# Binder design against a bacterial GCN5-related N-acetyltransferase

The target was a bacterial GCN5-related N-acetyltransferase.

Target sequence: MDIKNTDSFKVDFSKVDIIPATLSHCESLMEFGRELPSFYSNIEFLKKDLFDPLKCFFVAIYEDLVVGFISFFKLYDEIHLAYIYVKRDFRNFGLGKRLFKFAYDKFYLKGKEIWLEVETTNTAACLFYTKLGFRIVYKRKNYYGENKDAWIMKREA

Starting minibinder: KVEIVELPVEYEGKSAVVKTPKSFLYEDARWVSSQVDRQLRARGIENEEVAEEVARELRRRFL

A model of the two together, with the target as the first chain:
Amino acid sequence: MDIKNTDSFKVDFSKVDIIPATLSHCESLMEFGRELPSFYSNIEFLKKDLFDPLKCFFVAIYEDLVVGFISFFKLYDEIHLAYIYVKRDFRNFGLGKRLFKFAYDKFYLKGKEIWLEVETTNTAACLFYTKLGFRIVYKRKNYYGENKDAWIMKREA
Amino acid sequence: KVEIVELPVEYEGKSAVVKTPKSFLYEDARWVSSQVDRQLRARGIENEEVAEEVARELRRRFL
Repeated sequence: MDIKNTDSFKVDFSKVDIIPATLSHCESLMEFGRELPSFYSNIEFLKKDLFDPLKCFFVAIYEDLVVGFISFFKLYDEIHLAYIYVKRDFRNFGLGKRLFKFAYDKFYLKGKEIWLEVETTNTAACLFYTKLGFRIVYKRKNYYGENKDAWIMKREA
Repeated sequence: KVEIVELPVEYEGKSAVVKTPKSFLYEDARWVSSQVDRQLRARGIENEEVAEEVARELRRRFL
């Protein structure tokens, strides 16, 4: 059911800003993480990781609210796309692509291979990543649990 | 200061040196195994069970 057709939601997406995450954003990230596989079980681990020089977190902000985020880990000369999330009311307006493009153009993705894992049955996410230039390289069986496989996807530098 | 740990691996006549920041060994076990698997596959070692064993050994040895 798509409730976006109600008159309860109007967003000027030109007012969304993307900035580095800070400690004040962690509660929002934890809430979003409940919808993500393998997200932090404890906010203190997330807070610690905000200061890890190998890990980067960016948030999308609309009227002082966190409405999405992207996170990636640096593994030498390549990047792991660890998490990307867009709040349901902000989906399908290109914000996920904006988050990715911001990081690619501005920070750590330029000139590097990018890798990710995604559940094989998550067709929407797979399509999203394919549109960003990722391709499936191989499958990890049971990565997300018994009979829940992952596609390992790569985006060339 | 980022501490890098290494583990030489030999399997069916092929060799690899798996390298990772020590801090990444604290991540989810299956994610760690997947990162090890990727490095092993780059050296022609395509075996998820080996990757899992290597990930466990990295944790045992360095954590």

All structures and binding outcomes here were computed, and none was measured experimentally.

## Round 1: W31Y and S34W

Following W31Y and S34W, the binder was predicted to bind more weakly than the starting design. Both positions lay in its second helix. Y31 kept tryptophan's packing on target F73 and H80 and added L75, but lost the hydrogen bond to H80. W34 left target Y143 for H80, W115, E117 and I152, while binder Q35 lost its hydrogen bond to target E117. The added bulk may not have repaid the lost bonds.

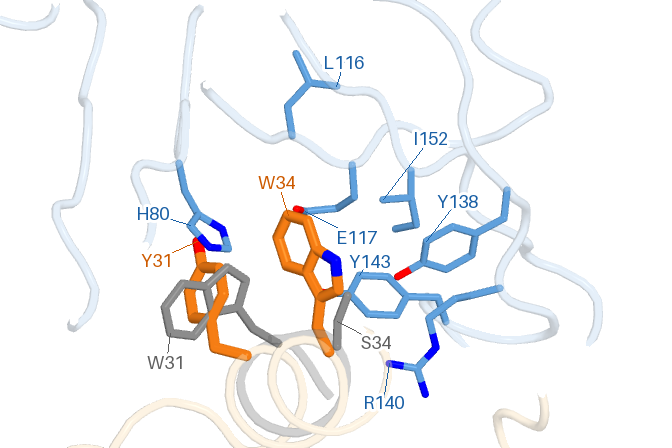
W31Y and S34W near target H80, E117 and Y143, with old side chains gray, new ones orange and target residues blue. Only one of the repeated predictions is pictured each time, with dashes for its possible hydrogen bonds; the text follows the consensus of the predictions, so the two can differ.

## Round 2: R41V

According to the model, R41V likely diminished binding. In the second helix, R41 had rested against target Y138. The variant could not be placed reliably, but valine was probably too short to reach that ring.

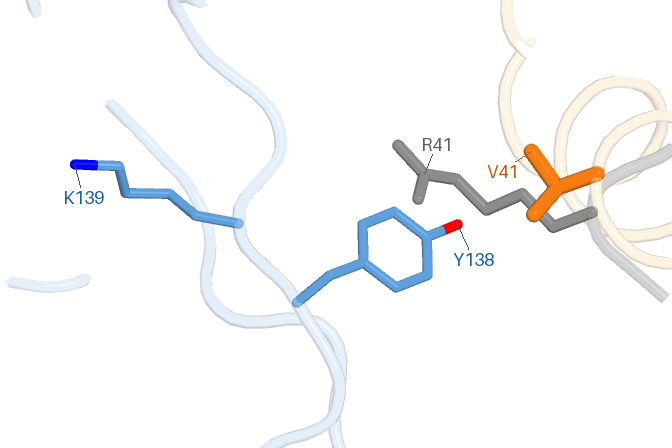
R41V beside target Y138 and K139.

## Round 3: V2T

After V2T, the modelled binder held on about as tightly as the starting design. Threonine, similar in shape to valine, preserved this N-terminal loop's contact with target L54. The swap was not kept.

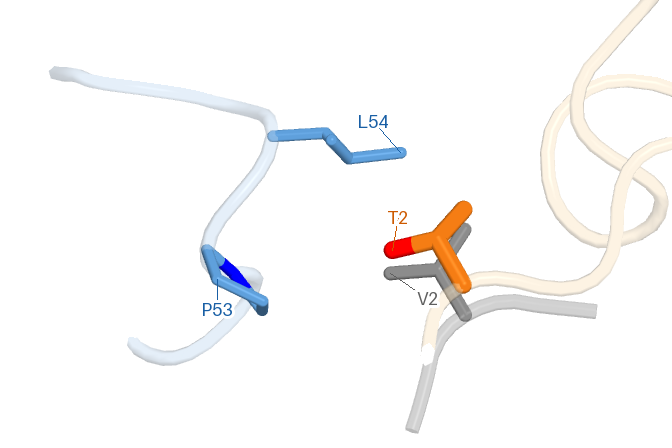
V2T beside target P53 and L54.

## Round 4: K19R and E48R

Given K19R and E48R, the binder was expected to bind far worse. K19, in the second strand, had touched target Y76, and E48, in the third helix, had lain against target R140. No dependable pose emerged. Repulsion between binder R48 and target R140 was plausible, though the swaps were not tested separately.

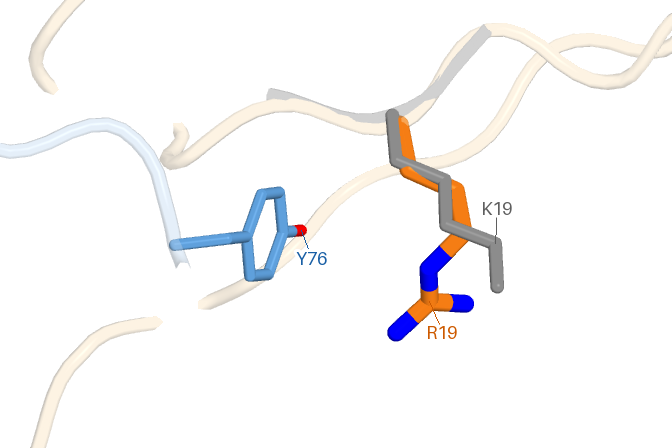
K19R near target Y76, with the variant laid onto the earlier pose.

## Round 5: R41S

The binder bearing R41S was predicted to stick worse than the starting design, and its placement was uncertain. Polar serine and nonpolar valine had both fallen short, suggesting that contact with target Y138 needed a long side chain.

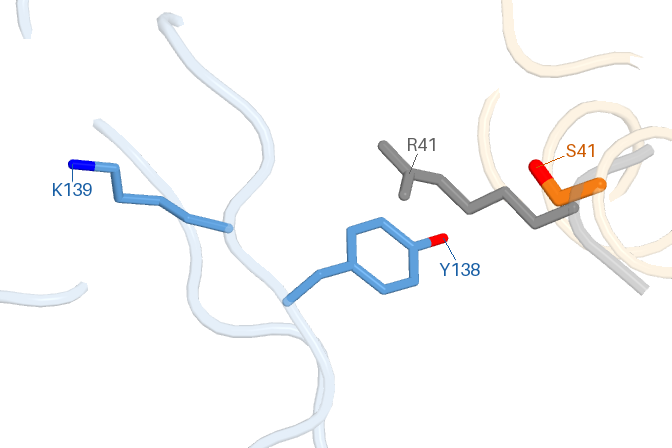
R41S beside target Y138 and K139.

## Round 6: S34N

Judged against the starting design, S34N left predicted binding about unchanged and was not kept. Asparagine retained serine's packing on target Y143 and added hydrogen bonds to E117, Y138 and R140. Burying an amide costs it its bonds to water, which may have offset the gain.

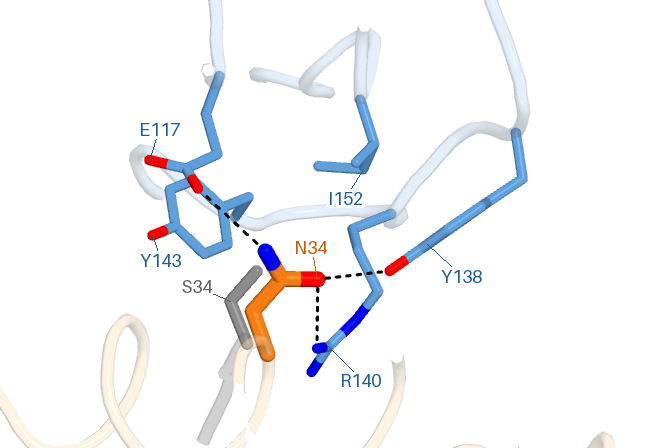
S34N among target E117, Y138, R140 and Y143.

## Round 7: I4A

Following I4A, the binder was predicted to bind about as strongly as before. This first-strand isoleucine had made no consistent target contact, and alanine only grazed target Y76, which binder P21 now also touched. The starting sequence remained the best design so far.

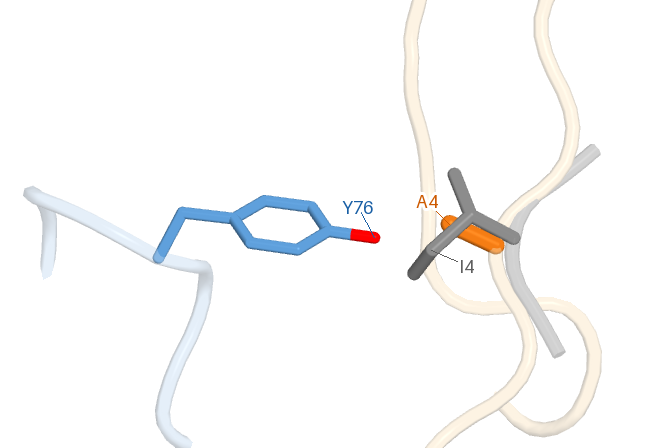
I4A near target Y76.

## Round 8: R38S

By the model's account, R38S likely weakened binding greatly. From the second helix, binder R38 had formed a salt bridge with target E78 and packed against W115. Serine had neither the charge nor the reach for this, which may explain why no reliable complex appeared.

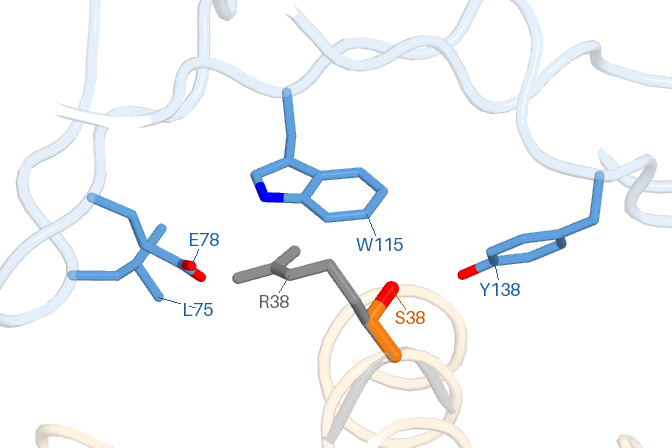
R38S near target E78 and W115, overlaid on the earlier pose.

## Round 9: K19E and R38K

After K19E and R38K, the computed hold was far looser than the starting design's, with no trustworthy pose. Lysine kept the charge at binder position 38 but lacked the flat guanidinium group that may have suited target E78 and W115. The charge reversal beside target Y76 could equally have been responsible.

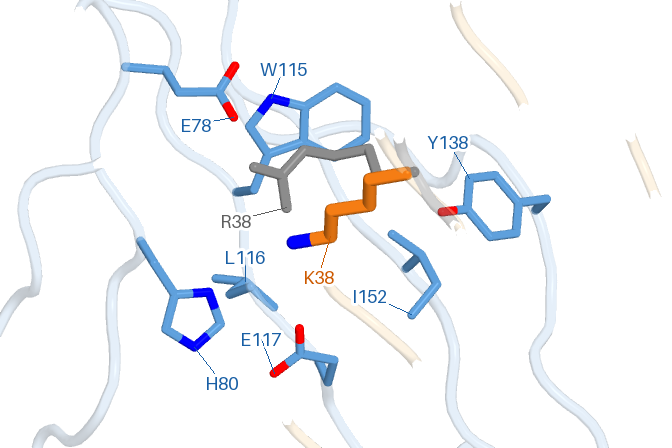
R38K near target E78, W115 and E117, overlaid on the earlier pose.

## Round 10: W31T and S34D

With W31T and S34D, the binder was expected to bind worse, and its position was unresolved. Threonine removed the ring that had covered target F73 and H80, while aspartate brought negative charge near target E117. Either could have hurt.

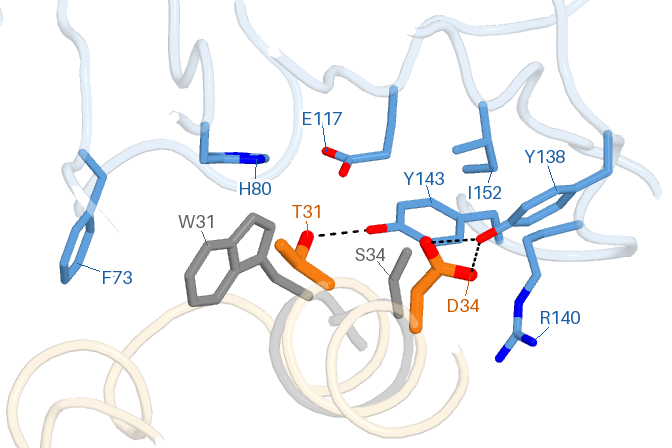
W31T and S34D near target F73, H80, E117 and Y143.

## Round 11: E27Q

The binder bearing E27Q was predicted to stick far better, and it became the best design so far. In the loop before the second helix, E27 had formed a salt bridge with target K55 but sat close to the like-charged D49. Neutral glutamine hydrogen-bonded to D49 and packed on F73. Binder S23 gained hydrogen bonds to target D52 and K55, and binder D28 met target S38, although binder K19 left target Y76. Turning repulsion into a hydrogen bond apparently outweighed losing the salt bridge.

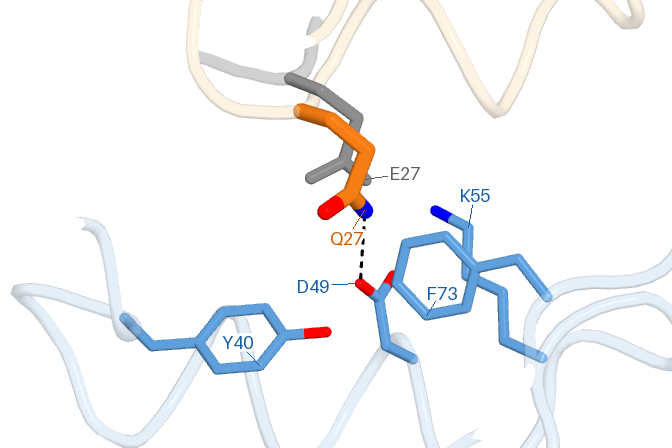
E27Q among target Y40, D49, K55 and F73.

## Round 12: F24Y and W31H

Against the best design so far, F24Y and W31H improved predicted binding, and both were carried forward alongside E27Q. In the first helix, Y24 retained packing on target F73 and L75, gave up L54 and K55, and hydrogen-bonded to H80. H31 lost tryptophan's F73 contact and its hydrogen bonds to target H80 and Y143, packing instead on S38, H80 and Y83. Binder R30 gained contacts with target Y143 and Y144, while binder Q35 lost its bond to target E117. Tyrosine seemed to take over the bond to H80, but neither swap could be credited alone.

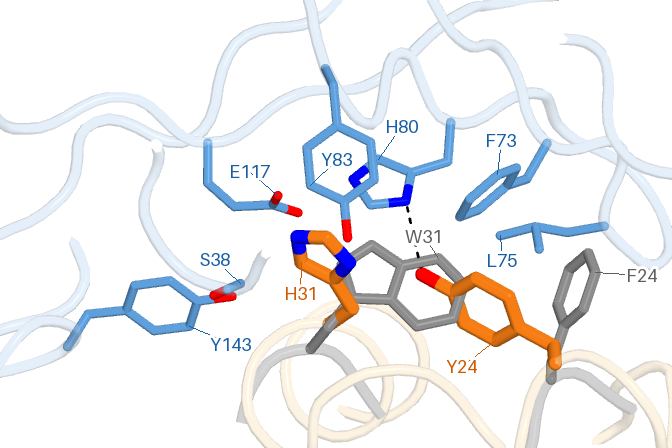
F24Y and W31H among target S38, F73, L75, H80 and Y83.

## Round 13: S23K

Following S23K, the binder was predicted to bind far more weakly. In the first helix, S23 had hydrogen-bonded to target D52 and, through its backbone, to K55. The variant had no convincing pose. Although lysine complemented D52 in charge, it was probably too long for this close approach.

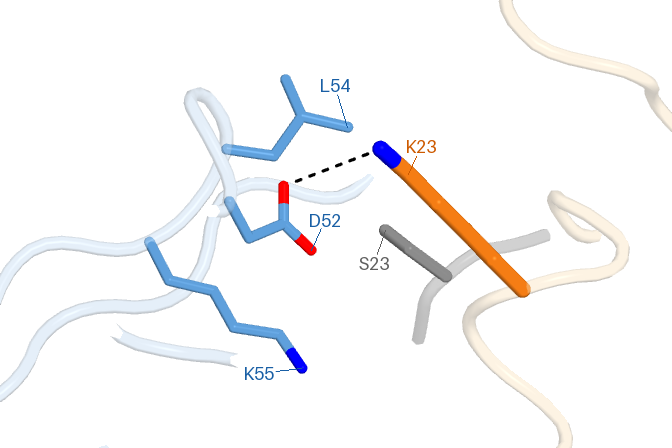
S23K beside target D52, L54 and K55.

## Round 14: V2S and E48Q

The model indicated that V2S and E48Q likely diminished binding sharply. Binder S2 lost hold of target L54, as did binder P21, and binder S23 lost its bonds to target D52 and K55. Q48 still touched target R140 and gained a bond to the K141 backbone, but lacked the salt bridge that E48 had by then formed with R140. Both ends of the interface lost contacts, so the blame could not be assigned.

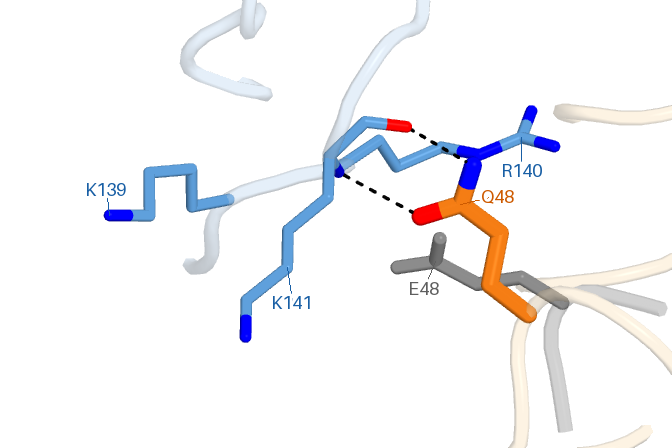
E48Q beside target K139, R140 and K141.

## Round 15: H31T

After H31T, the modelled binder held on more loosely than the best design so far. Threonine touched only target H80, whereas histidine had also reached S38 and Y83. A ring seemed better able to span this surface.

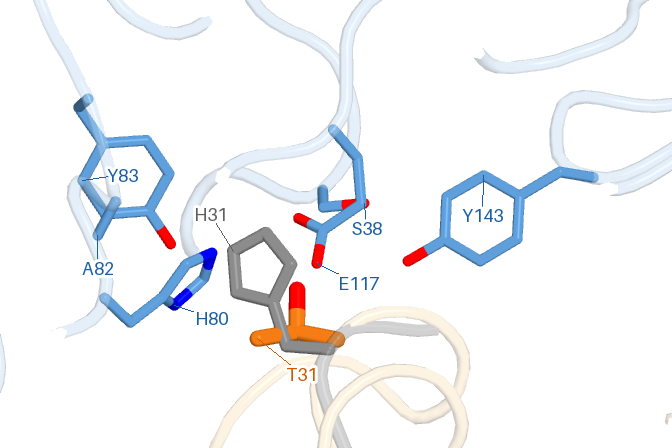
H31T among target S38, H80 and Y83.

## Round 16: D37N

Given D37N, the binder was expected to bind worse. This second-helix aspartate had packed against target R140 and formed a salt bridge with it. Asparagine hydrogen-bonded to target Y138 instead. As the two side chains are similar in shape, the lost charge was the likely cause.

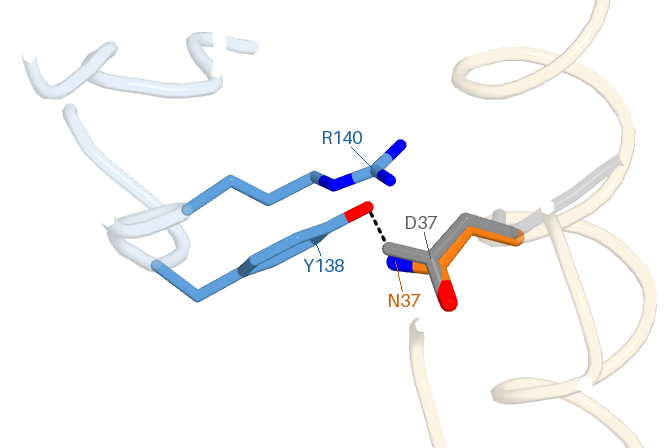
D37N beside target Y138 and R140.

## Round 17: Q27R

The binder bearing Q27R was predicted to stick far worse than the best design so far. Arginine kept the packing on target F73 but hydrogen-bonded to H80 rather than D49. With acidic D49 and basic K55 both nearby, this site may have suited a neutral amide better than either charge.

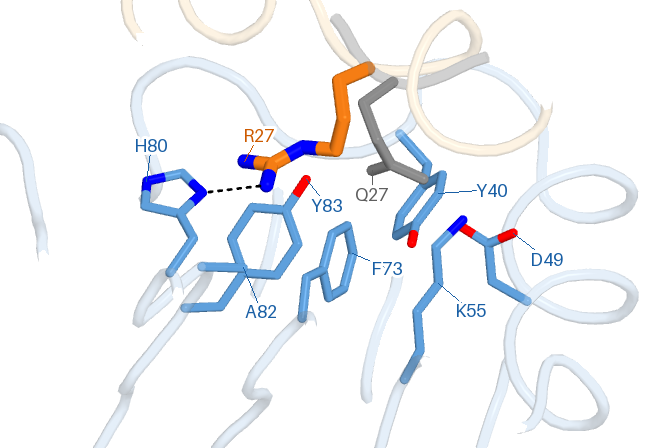
Q27R among target D49, K55, F73 and H80.

## Round 18: Q35M

Compared with the best design so far, Q35M improved predicted binding and was kept. Having lost its bond to target E117, this second-helix glutamine had been left packing on target L75. Methionine touched the same residue, so the contacts alone did not explain the gain, but a nonpolar side chain plausibly suited leucine better.

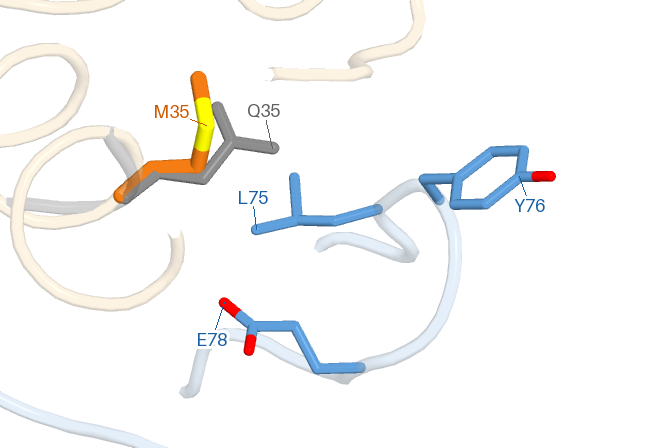
Q35M beside target L75, Y76 and E78.

## What this target wants

The overall best design carried F24Y, E27Q, W31H and Q35M. It had a confidently modelled interface and was predicted to bind far better than the start.

Final sequence: KVEIVELPVEYEGKSAVVKTPKSYLYQDARHVSSMVDRQLRARGIENEEVAEEVARELRRRFL

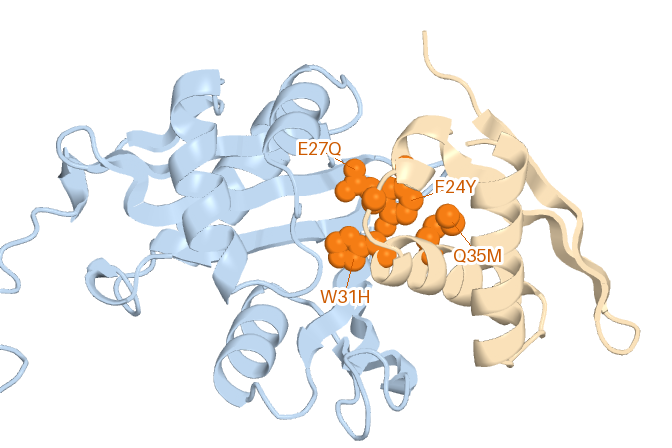
The final complex, with the target pale blue, the binder pale orange and changed side chains as orange spheres.

The predictions favored a neutral amide at binder position 27, bonding to target D49, and a small serine at 23, bonding to target D52. Around target F73, L75 and H80, they favored binder Y24 and H31 as a pair, with nonpolar M35 against the leucine.

Elsewhere, they favored retaining binder R38 for target E78 and W115, and long R41 for target Y138. Target R140 appeared to want acidic partners, with the evidence clearer for binder D37 than for E48. Binder position 2 accepted valine or threonine against target L54, and position 34 accepted serine or asparagine.

The predictions argued against either charge at binder position 27, lysine at 23, short side chains at 31, 38 or 41, and neutralizing 37. Extra contacts alone did not ensure better predicted binding, and the largest gain came from replacing a like-charge clash with a hydrogen bond.